Nanobody mutants against a DUF86 domain-containing protein

The target is a DUF86 domain-containing protein from Acetobacteraceae: MGRRGTRERLEDIRAAAEDALAFAGELDEAAFAVLAETDRRTYRALKNALAEIGEAVKLLPPDLLGRHPGVDWRGWAGLRDLVSHQYFSLELPRLRPAVADELPFLLAAVRAELGDATHEA

The starting nanobody, numbered sequentially along its chain, is: QVQLVETGGGLVQPGGSLRLSCAASGFNINDRYMGWARQVPGKGLEWVSYIKTFFNIEYQDSVKGRFTISRDNAKSTVYLQMNSLKPEDTAVYYCATSEPDDDDDIEPDSWGQGTQVTVSS

A model of the two together, with the target as the first chain:
């Protein structure tokens, strides 16, 4: 019987965060705001990646979270509920800071916990 | 233990700009709601803006579009960029923090010393 552990959840977060950066990390504010209208495939992929991050973060142990005070863990944990809203496309502009500013902090923390951060941040 | 220190106040002409800073210590700013309130001469204390999470930011109607709250988690600092300042923005500005709660009510439990902003010709 398999049980998902902390390492496996960290790997899920890393993959989803790297996906979110690849999908939308270089979009400027204007392009990001209209993504749901101009590129529905990327919009749906981004939405799913953010939801996966939120779900997995909720399951991380508190001492892990405390080691990384630079990450807004409450914000990440809340993303699953936000992206579940029926009209989430109207909320998309509120998430540009997640992609532009917050993902690097999340990734740095996750990579450090996985033991693959051996370089400059 | 909890300390909040505001800087950046001063005298400015109408239409001018100021940036307030709030250095926080004794806690992780990601674990709390962080924000700004102001005491206008002859009136009571009123809230101005709060960050609850990276995607949940609120502004008083009278400052929307003119003021921008932000934070730098690595520096444990919250900012208030104030543009297009008006004489009615004259006040002592306080950094404030609150425990998160389920009803989304903002009841600050810790305050800084305040910084004076004066908008006058």
């Amino acid at each position: 019987m398999g049980r998902r552990g902390t390492r496996e959840r960290l790997e899920d977060i890393r993959a989803a965060a790297e996906d979110a950066l690849a999908f939308a990390g270089e979009l400027d504010e204007a392009a990001f705001a209209v993504l749901a209208e101009t590129d529905r495939r990327t919009y749906r992929a981004l939405k799913n990646a953010l939801a996966e991050i939120g779900e997995a973060v909720k399951l991380l142990p508190p001492d892990l979270l405390g080691r990384h005070p630079g990450v807004d863990w409450r914000g990440w944990a809340g993303l699953r509920d936000l992206v579940s809203h029926q009209y989430f496309s109207l909320e998309l502009p509120r998430l540009r800071p997640a992609v532009a500013d917050e993902l690097p902090f999340l990734l740095a923390a996750v990579r450090a916990e996985l033991g693959d951060a051996t370089h400059e941040a | 233990q909890v300390q909040l220190v505001e800087t950046g106040g001063g005298l400015v002409q109408p239409g001018g700009s100021l940036r307030l800073s709030c250095a926080a210590s004794g806690f992780n700013i990601n674990d709390r709601y962080m924000g700004w309130a102001r005491q206008v001469p002859g009136k009571g204390l009123e809230w101005v803006s709060y960050i609850k999470t990276f995607f949940n930011i609120e502004y008083q109607d009278s400052v929307k579009g003119r003021f921008t709250i932000s934070r730098d988690n690595a520096k444990s600092t919250v900012y208030l960029q104030m543009n297009s300042l008006k004489p009615e923005d004259t006040a002592v500005y306080y950094c404030a923090t609150s425990e998160p709660d389920d009803d989304d009510d903002i009841e600050p439990d810790s305050w800084g010393q305040g910084t004076q902003v004066t908008v006058s010709s």

All structures and effects on binding here are computed, reflecting a prediction model's judgment of the interface rather than any measurement.

The first mutant combines p.Asn30Ala in CDR1 with p.Phe55Ser in CDR2. Asn30 hydrogen bonds to the target's Pro69 backbone and touches Asp72, while Phe55 lies against target Gly75, Gly78, Leu79, Leu82 and Leu95 and makes a backbone hydrogen bond with Arg94. The mutant ranks far lower than the starting design, which remains the template. No reliable binding pose emerges. Serine probably leaves the leucine-rich patch uncovered, though the lost Asn30 side chain may also matter.

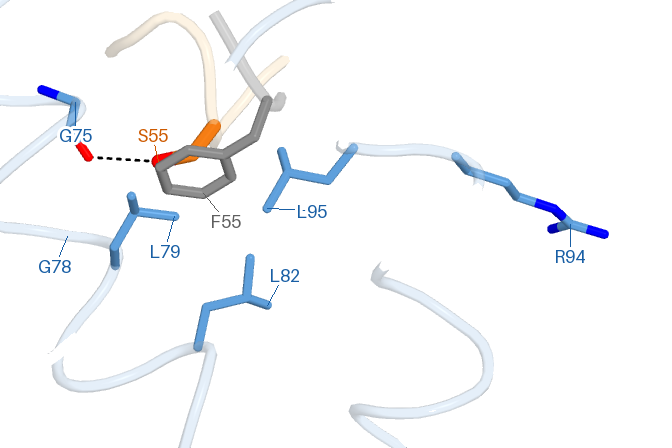
The p.Phe55Ser site, with the old side chain gray, the new one orange, and target residues including Leu79, Leu82 and Leu95 blue. These views use one predicted model apiece and draw its polar contacts as dashes; some don't hold up in repeat predictions, and the text doesn't count them.

Next, p.Thr53Gln and p.Phe55Gly alter CDR2, where Thr53 rests on target Gly75 and Phe55 covers the leucines. Predicted affinity is much lower, and the model cannot place the nanobody convincingly. Removing the ring again is the likely cause, but the longer glutamine could also crowd the target's helix.

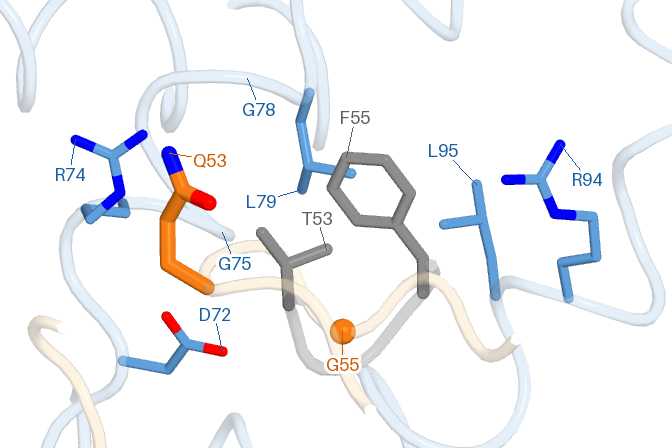
Mutations p.Phe55Gly and p.Thr53Gln, overlaid on the template's pose near target Gly75, Leu79 and Leu95.

Another mutant pairs p.Phe54Gly with p.Pro100Arg. Phe54 contacts target Asp72, Gly75, Trp76, Ala98 and Glu102, with a backbone hydrogen bond to Asp72, and Pro100 in CDR3 leans on target Arg74. The pair is predicted to be severely damaging and yields no dependable pose. Glycine would empty the pocket that the ring fills, and arginine would bring a positive charge beside Arg74. Either could be responsible.

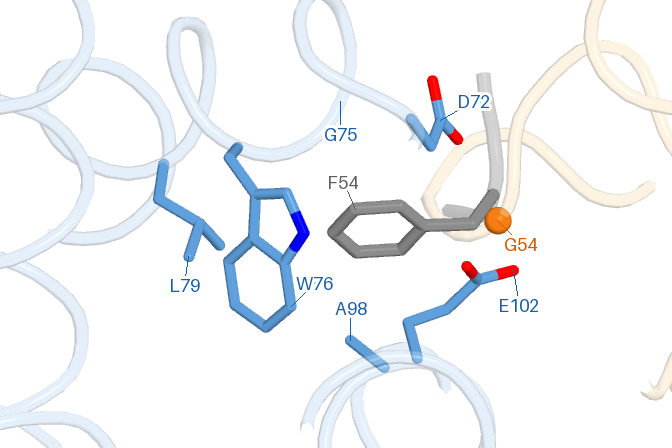
The p.Phe54Gly site among target Asp72, Trp76, Ala98 and Glu102.

The same pocket ring and Arg74 contact are then changed by p.Phe54Leu and p.Pro100His. This mutant ranks far below the template, with its placement uncertain. Leucine is hydrophobic but may lack the flat shape the pocket suits, and losing proline could also loosen CDR3.

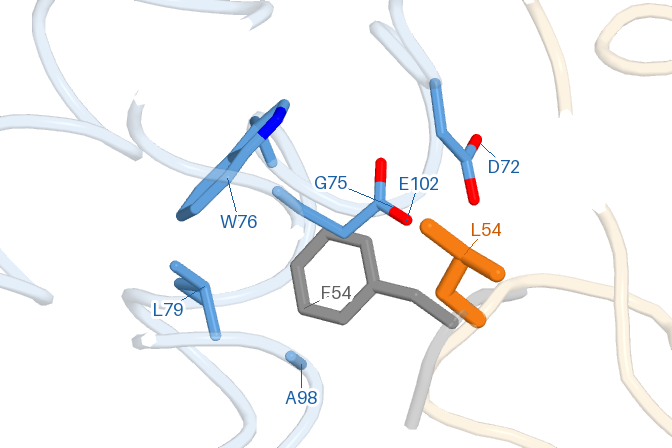
Mutation p.Phe54Leu beside target Gly75, Trp76 and Ala98.

With p.Asn30Ser and p.Phe55Tyr, the changes fall on the nanobody's contacts with target Pro69 and Asp72 and with the leucine patch. The mutant is predicted to bind more tightly and becomes the template. Ser30 only grazes the target, whereas Tyr55 stays against Leu79, Leu82 and Leu95 and gains a hydrogen bond to the Gly75 backbone. Nanobody Phe54 also reaches target Val99. An aromatic ring carrying a hydrogen bond donor plausibly explains the gain, although the serine's share is unknown.

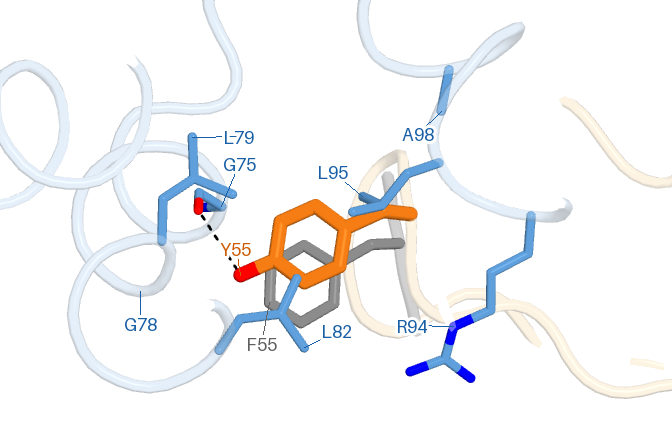
Mutation p.Phe55Tyr with target Gly75, Leu79, Leu82 and Leu95.

On this template, p.Tyr33Pro replaces a CDR1 residue touching target Arg74, and p.Phe54Leu replaces the ring beside target Trp76. Predicted affinity is far lower, and there is no trustworthy pose to inspect. Leu54 has now fared badly with different partners, which casts suspicion on it, though proline could also distort the strand at the end of CDR1.

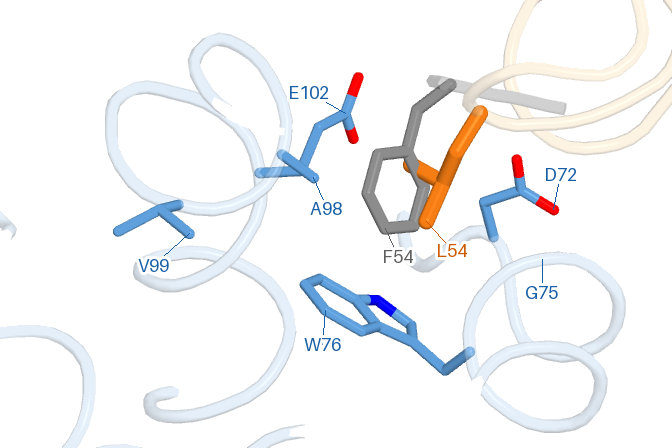
Mutation p.Phe54Leu among target Trp76, Ala98 and Val99.

Next come p.Tyr33Trp and p.Thr53Asn, at residues that touch target Arg74 and Gly75, respectively. The mutant ranks lower than the template. Trp33 makes no consistent contact with the target, while Asn53 still sits on Gly75. The larger ring may be unable to settle against Arg74, but a poorer fit of asparagine is also possible.

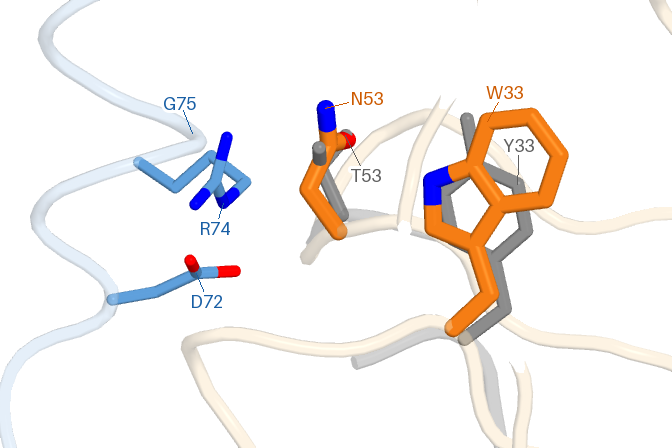
Mutations p.Thr53Asn and p.Tyr33Trp near target Asp72, Arg74 and Gly75.

The following mutant carries p.Tyr55Trp and p.Ile57Phe, both in CDR2. Tyr55 covers the target's leucines and hydrogen bonds to its Gly75 backbone, while Ile57 has no lasting contact. The combination is predicted to be advantageous and becomes the template. Trp55 keeps that bond, adds contact with Gly78 and regains a backbone hydrogen bond with Arg94. Phe57 lies against Arg94 and makes its own backbone hydrogen bond there. Nanobody Glu58 gains a salt bridge to Arg94, although Phe54 loses Val99. Aromatic rings pair well with arginine, so the fuller grip on Arg94 is a likely reason, with credit undivided between the mutations.

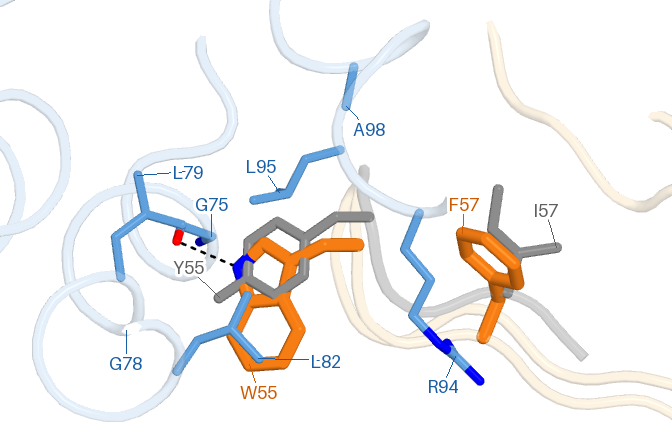
Mutations p.Tyr55Trp and p.Ile57Phe with target Gly75, Leu79, Arg94 and Leu95.

Then p.Lys52Ser changes a CDR2 residue without a stable target contact, and p.Phe57Gly removes the ring on target Arg94. The mutant is predicted to bind much more weakly, and its pose is unresolved. Glycine presumably gives up the packing and makes the loop more flexible, though Lys52 might have a supporting role.

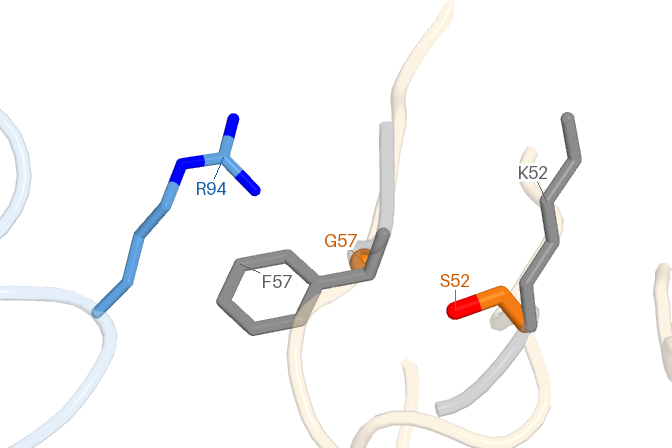
Mutations p.Phe57Gly and p.Lys52Ser, overlaid on the template's pose beside target Arg94.

Mutations p.Phe54His and p.Glu58Tyr replace the pocket ring, which now also touches target Leu79, and the salt bridge partner of target Arg94. The mutant ranks far lower, with no credible docking. Histidine may be too polar for the pocket and tyrosine cannot form the salt bridge, so both are suspects.

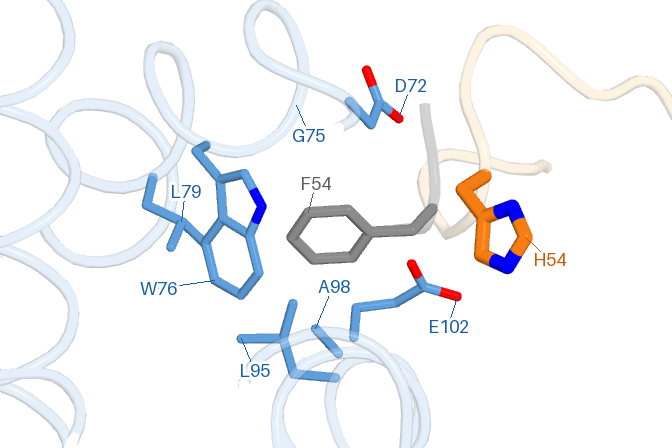
Mutation p.Phe54His among target Trp76, Leu79, Ala98 and Glu102.

Another mutant joins p.Arg32Gly, at a CDR1 residue with no regular target contact, to p.Phe54Val in the pocket. Its predicted affinity is much lower. Gly32 makes a backbone hydrogen bond with target Arg74, but nanobody Pro100 loses its contact there. Val54 keeps the backbone bond to target Asp72 and touches Pro97, Ala98 and Glu102, yet no longer meets Gly75, Trp76 or Leu79. Valine appears too short to span the pocket.

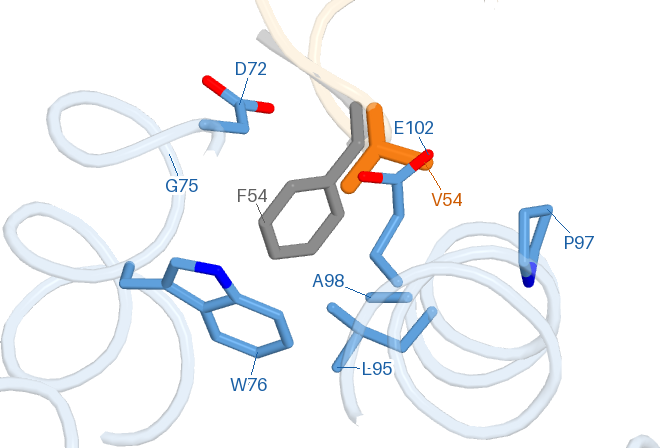
Mutation p.Phe54Val with target Asp72, Trp76, Pro97 and Ala98.

Next, p.Trp55Tyr changes the ring on the target's leucines, and p.Asn56Asp changes a neighbor that just brushes target Arg94. The pair is predicted to be tolerated, ranking about level with the template, which is kept. Tyr55 preserves the leucine contacts and the bonds with Gly75 and Arg94, missing only Gly78, and Asp56 remains peripheral. Nanobody Asn28 and Ser30 lose contacts with target Pro69 at little apparent cost. Tyrosine thus seems able to do tryptophan's job here.

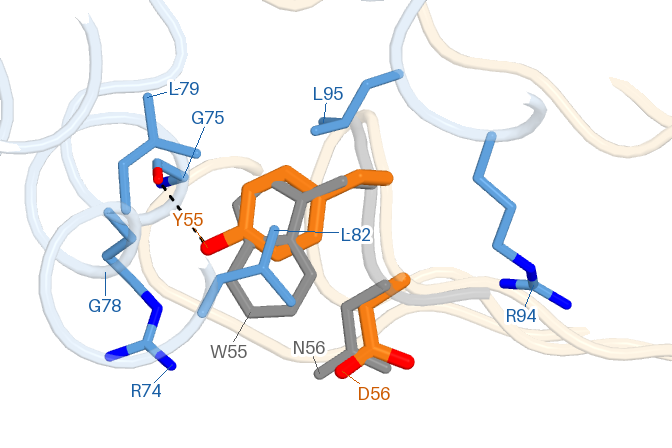
Mutations p.Trp55Tyr and p.Asn56Asp near target Gly75, Leu79, Arg94 and Leu95.

With p.Trp55Phe and p.Ile106Gly, the ring bonded to target Gly75 changes along with a CDR3 residue that makes no persistent target contact. The mutant ranks far lower. Phe55 still covers the leucines but has no side-chain donor for the Gly75 backbone, and Gly106 stays off the interface. The Pro69 contacts lost in the previous mutant disappear again. The missing Gly75 bond may contribute, but contacts alone do not clearly explain so large a drop, and glycine might destabilize CDR3.

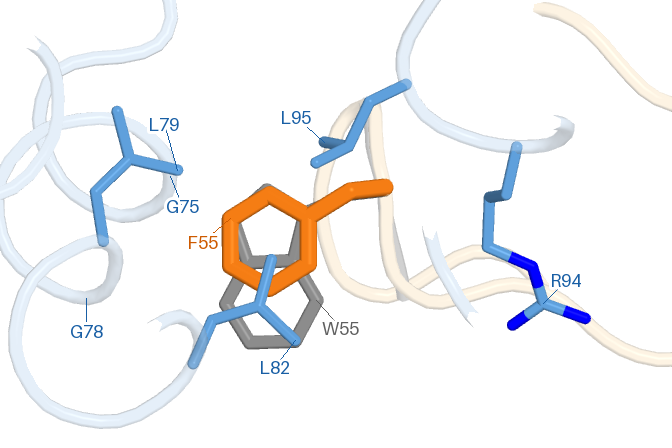
Mutation p.Trp55Phe against target Gly75, Leu79, Leu82 and Leu95.

Mutations p.Phe54Asp and p.Phe57Leu replace the rings in the target's pocket and on its Arg94. Together they are predicted to be highly damaging, and no clear pose results. Aspartate would bury a negative charge near target Asp72 and Glu102, while leucine offers Arg94 no aromatic face.

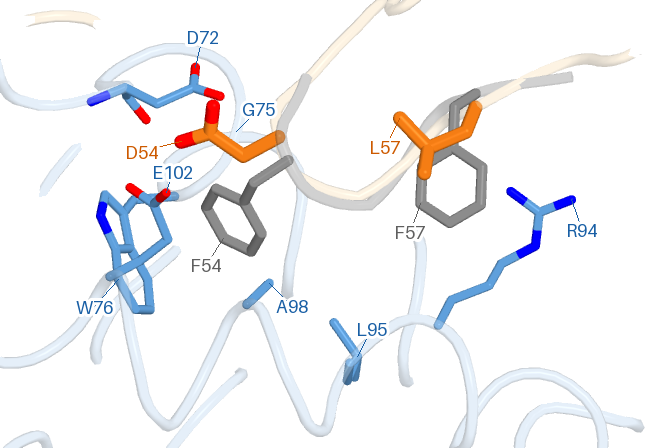
Mutations p.Phe54Asp and p.Phe57Leu, overlaid on the template's pose near target Asp72, Trp76, Arg94 and Glu102.

The pocket ring and the CDR3 contact with target Arg74 are revisited by p.Phe54Glu and p.Pro100Gly. The mutant is predicted to bind far more weakly, with no settled orientation. Glutamate likely meets the same charge problem as aspartate. Pro100 has only ever changed alongside Phe54, so its own importance stays unclear.

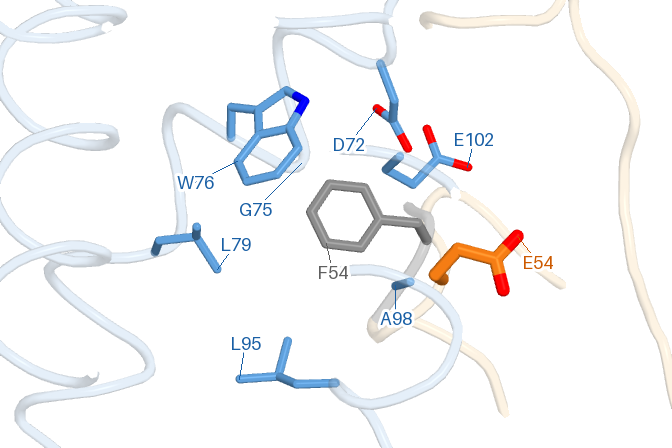
Mutation p.Phe54Glu, overlaid on the template's pose among target Asp72, Trp76 and Glu102.

The next mutant has p.Ser30Tyr and p.Phe57Tyr. In the current template, Ser30 hydrogen bonds to the backbone of target Pro69 and Val71, and Phe57 rests on target Arg94. Predicted affinity is higher, and both mutations are carried forward. Tyr30 lies along target Gly70, Val71 and Asp72 and makes a backbone hydrogen bond with Arg74, while Tyr57 keeps phenylalanine's contacts. Nanobody framework residue Asn73 trades its Gly70 contact for a hydrogen bond to the Pro69 backbone, and Asn28 loses its packing on Pro69. Broader coverage of this target loop by Tyr30 is the likelier explanation, though it is not tested alone.

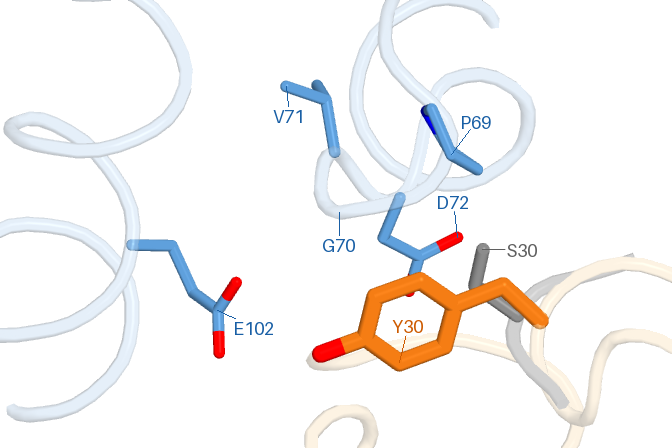
Mutation p.Ser30Tyr beside target Pro69, Gly70, Val71 and Asp72.

Then p.Phe54Tyr adds a hydroxyl to the pocket ring, and p.Glu58Trp replaces the acid paired with target Arg94. This mutant ranks far below the template. Tyr54 retains most of the pocket contacts but misses Leu79, and Trp58 finds no stable partner. The lost salt bridge, a hydroxyl that fits poorly, or both could account for the drop.

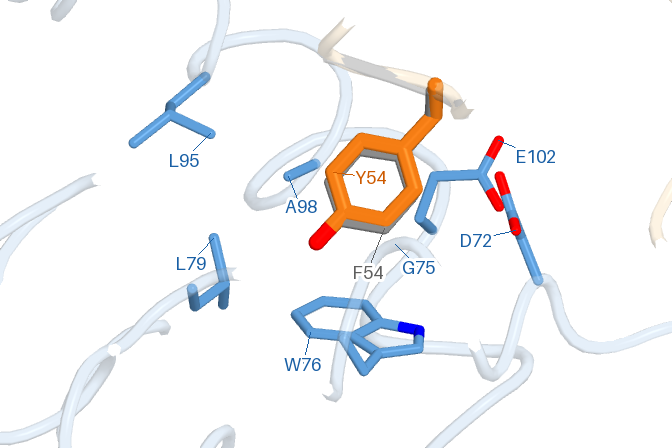
Mutation p.Phe54Tyr among target Asp72, Trp76, Leu79 and Ala98.

Mutations p.Tyr30Phe and p.Tyr57Ser change the rings lying on the target's Gly70 to Asp72 loop and on its Arg94. The mutant is predicted to bind more weakly, so the template stays. Phe30 keeps tyrosine's contacts, but Ser57 hardly reaches Arg94, and the nanobody's Glu58 salt bridge disappears. This points to position 57, whose ring may help hold Arg94 in place for Glu58.

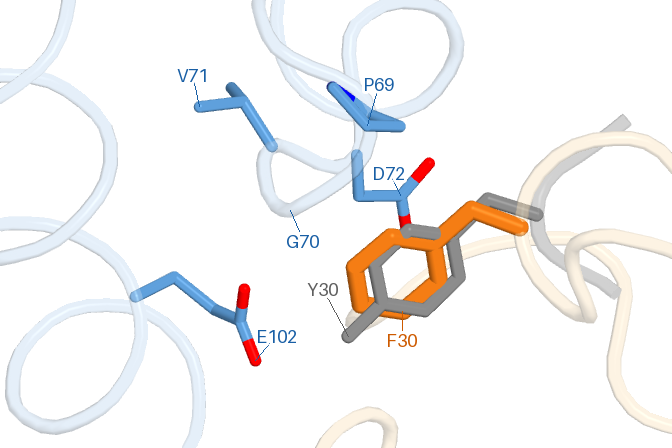
Mutation p.Tyr30Phe beside target Gly70, Val71 and Asp72.

The best design overall carries p.Asn30Tyr, p.Phe55Trp and p.Ile57Tyr relative to the start. It ranks far higher than the starting nanobody and has a confidently predicted interface.

Its sequence is: QVQLVETGGGLVQPGGSLRLSCAASGFNIYDRYMGWARQVPGKGLEWVSYIKTFWNYEYQDSVKGRFTISRDNAKSTVYLQMNSLKPEDTAVYYCATSEPDDDDDIEPDSWGQGTQVTVSS

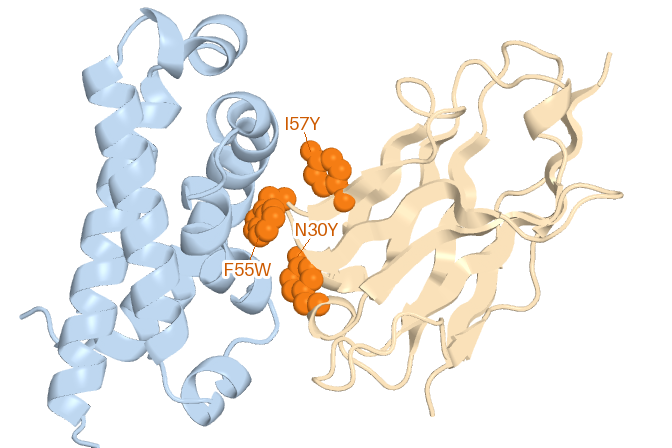
The final complex, with the target pale blue, the nanobody pale orange and side chains that differ from the start shown as orange spheres.

Against this target, the predictions favor an interface built on CDR2 aromatics. Nanobody position 54 prefers phenylalanine in the pocket lined by target Gly75, Trp76, Leu79 and Ala98. Every mutant replacing it ranks far lower, although each also carries a second mutation. Position 55 favors tryptophan or tyrosine, which cover the target's leucines while hydrogen bonding to its Gly75 backbone. Position 57 favors tyrosine or phenylalanine against target Arg94, with Glu58 supplying the complementary charge.

Around that core, the predictions favor a ring at nanobody position 30 along the target's Gly70 to Asp72 loop. Nanobody Thr53, Pro100 and the framework Arg71 salt bridge to target Asp72 persist from start to finish and are reasonable to keep, though none is tested alone. The changes to avoid, on these predictions, are small, aliphatic, polar or acidic residues at 54, small residues at 55 or 57, and loss of the negative charge at 58.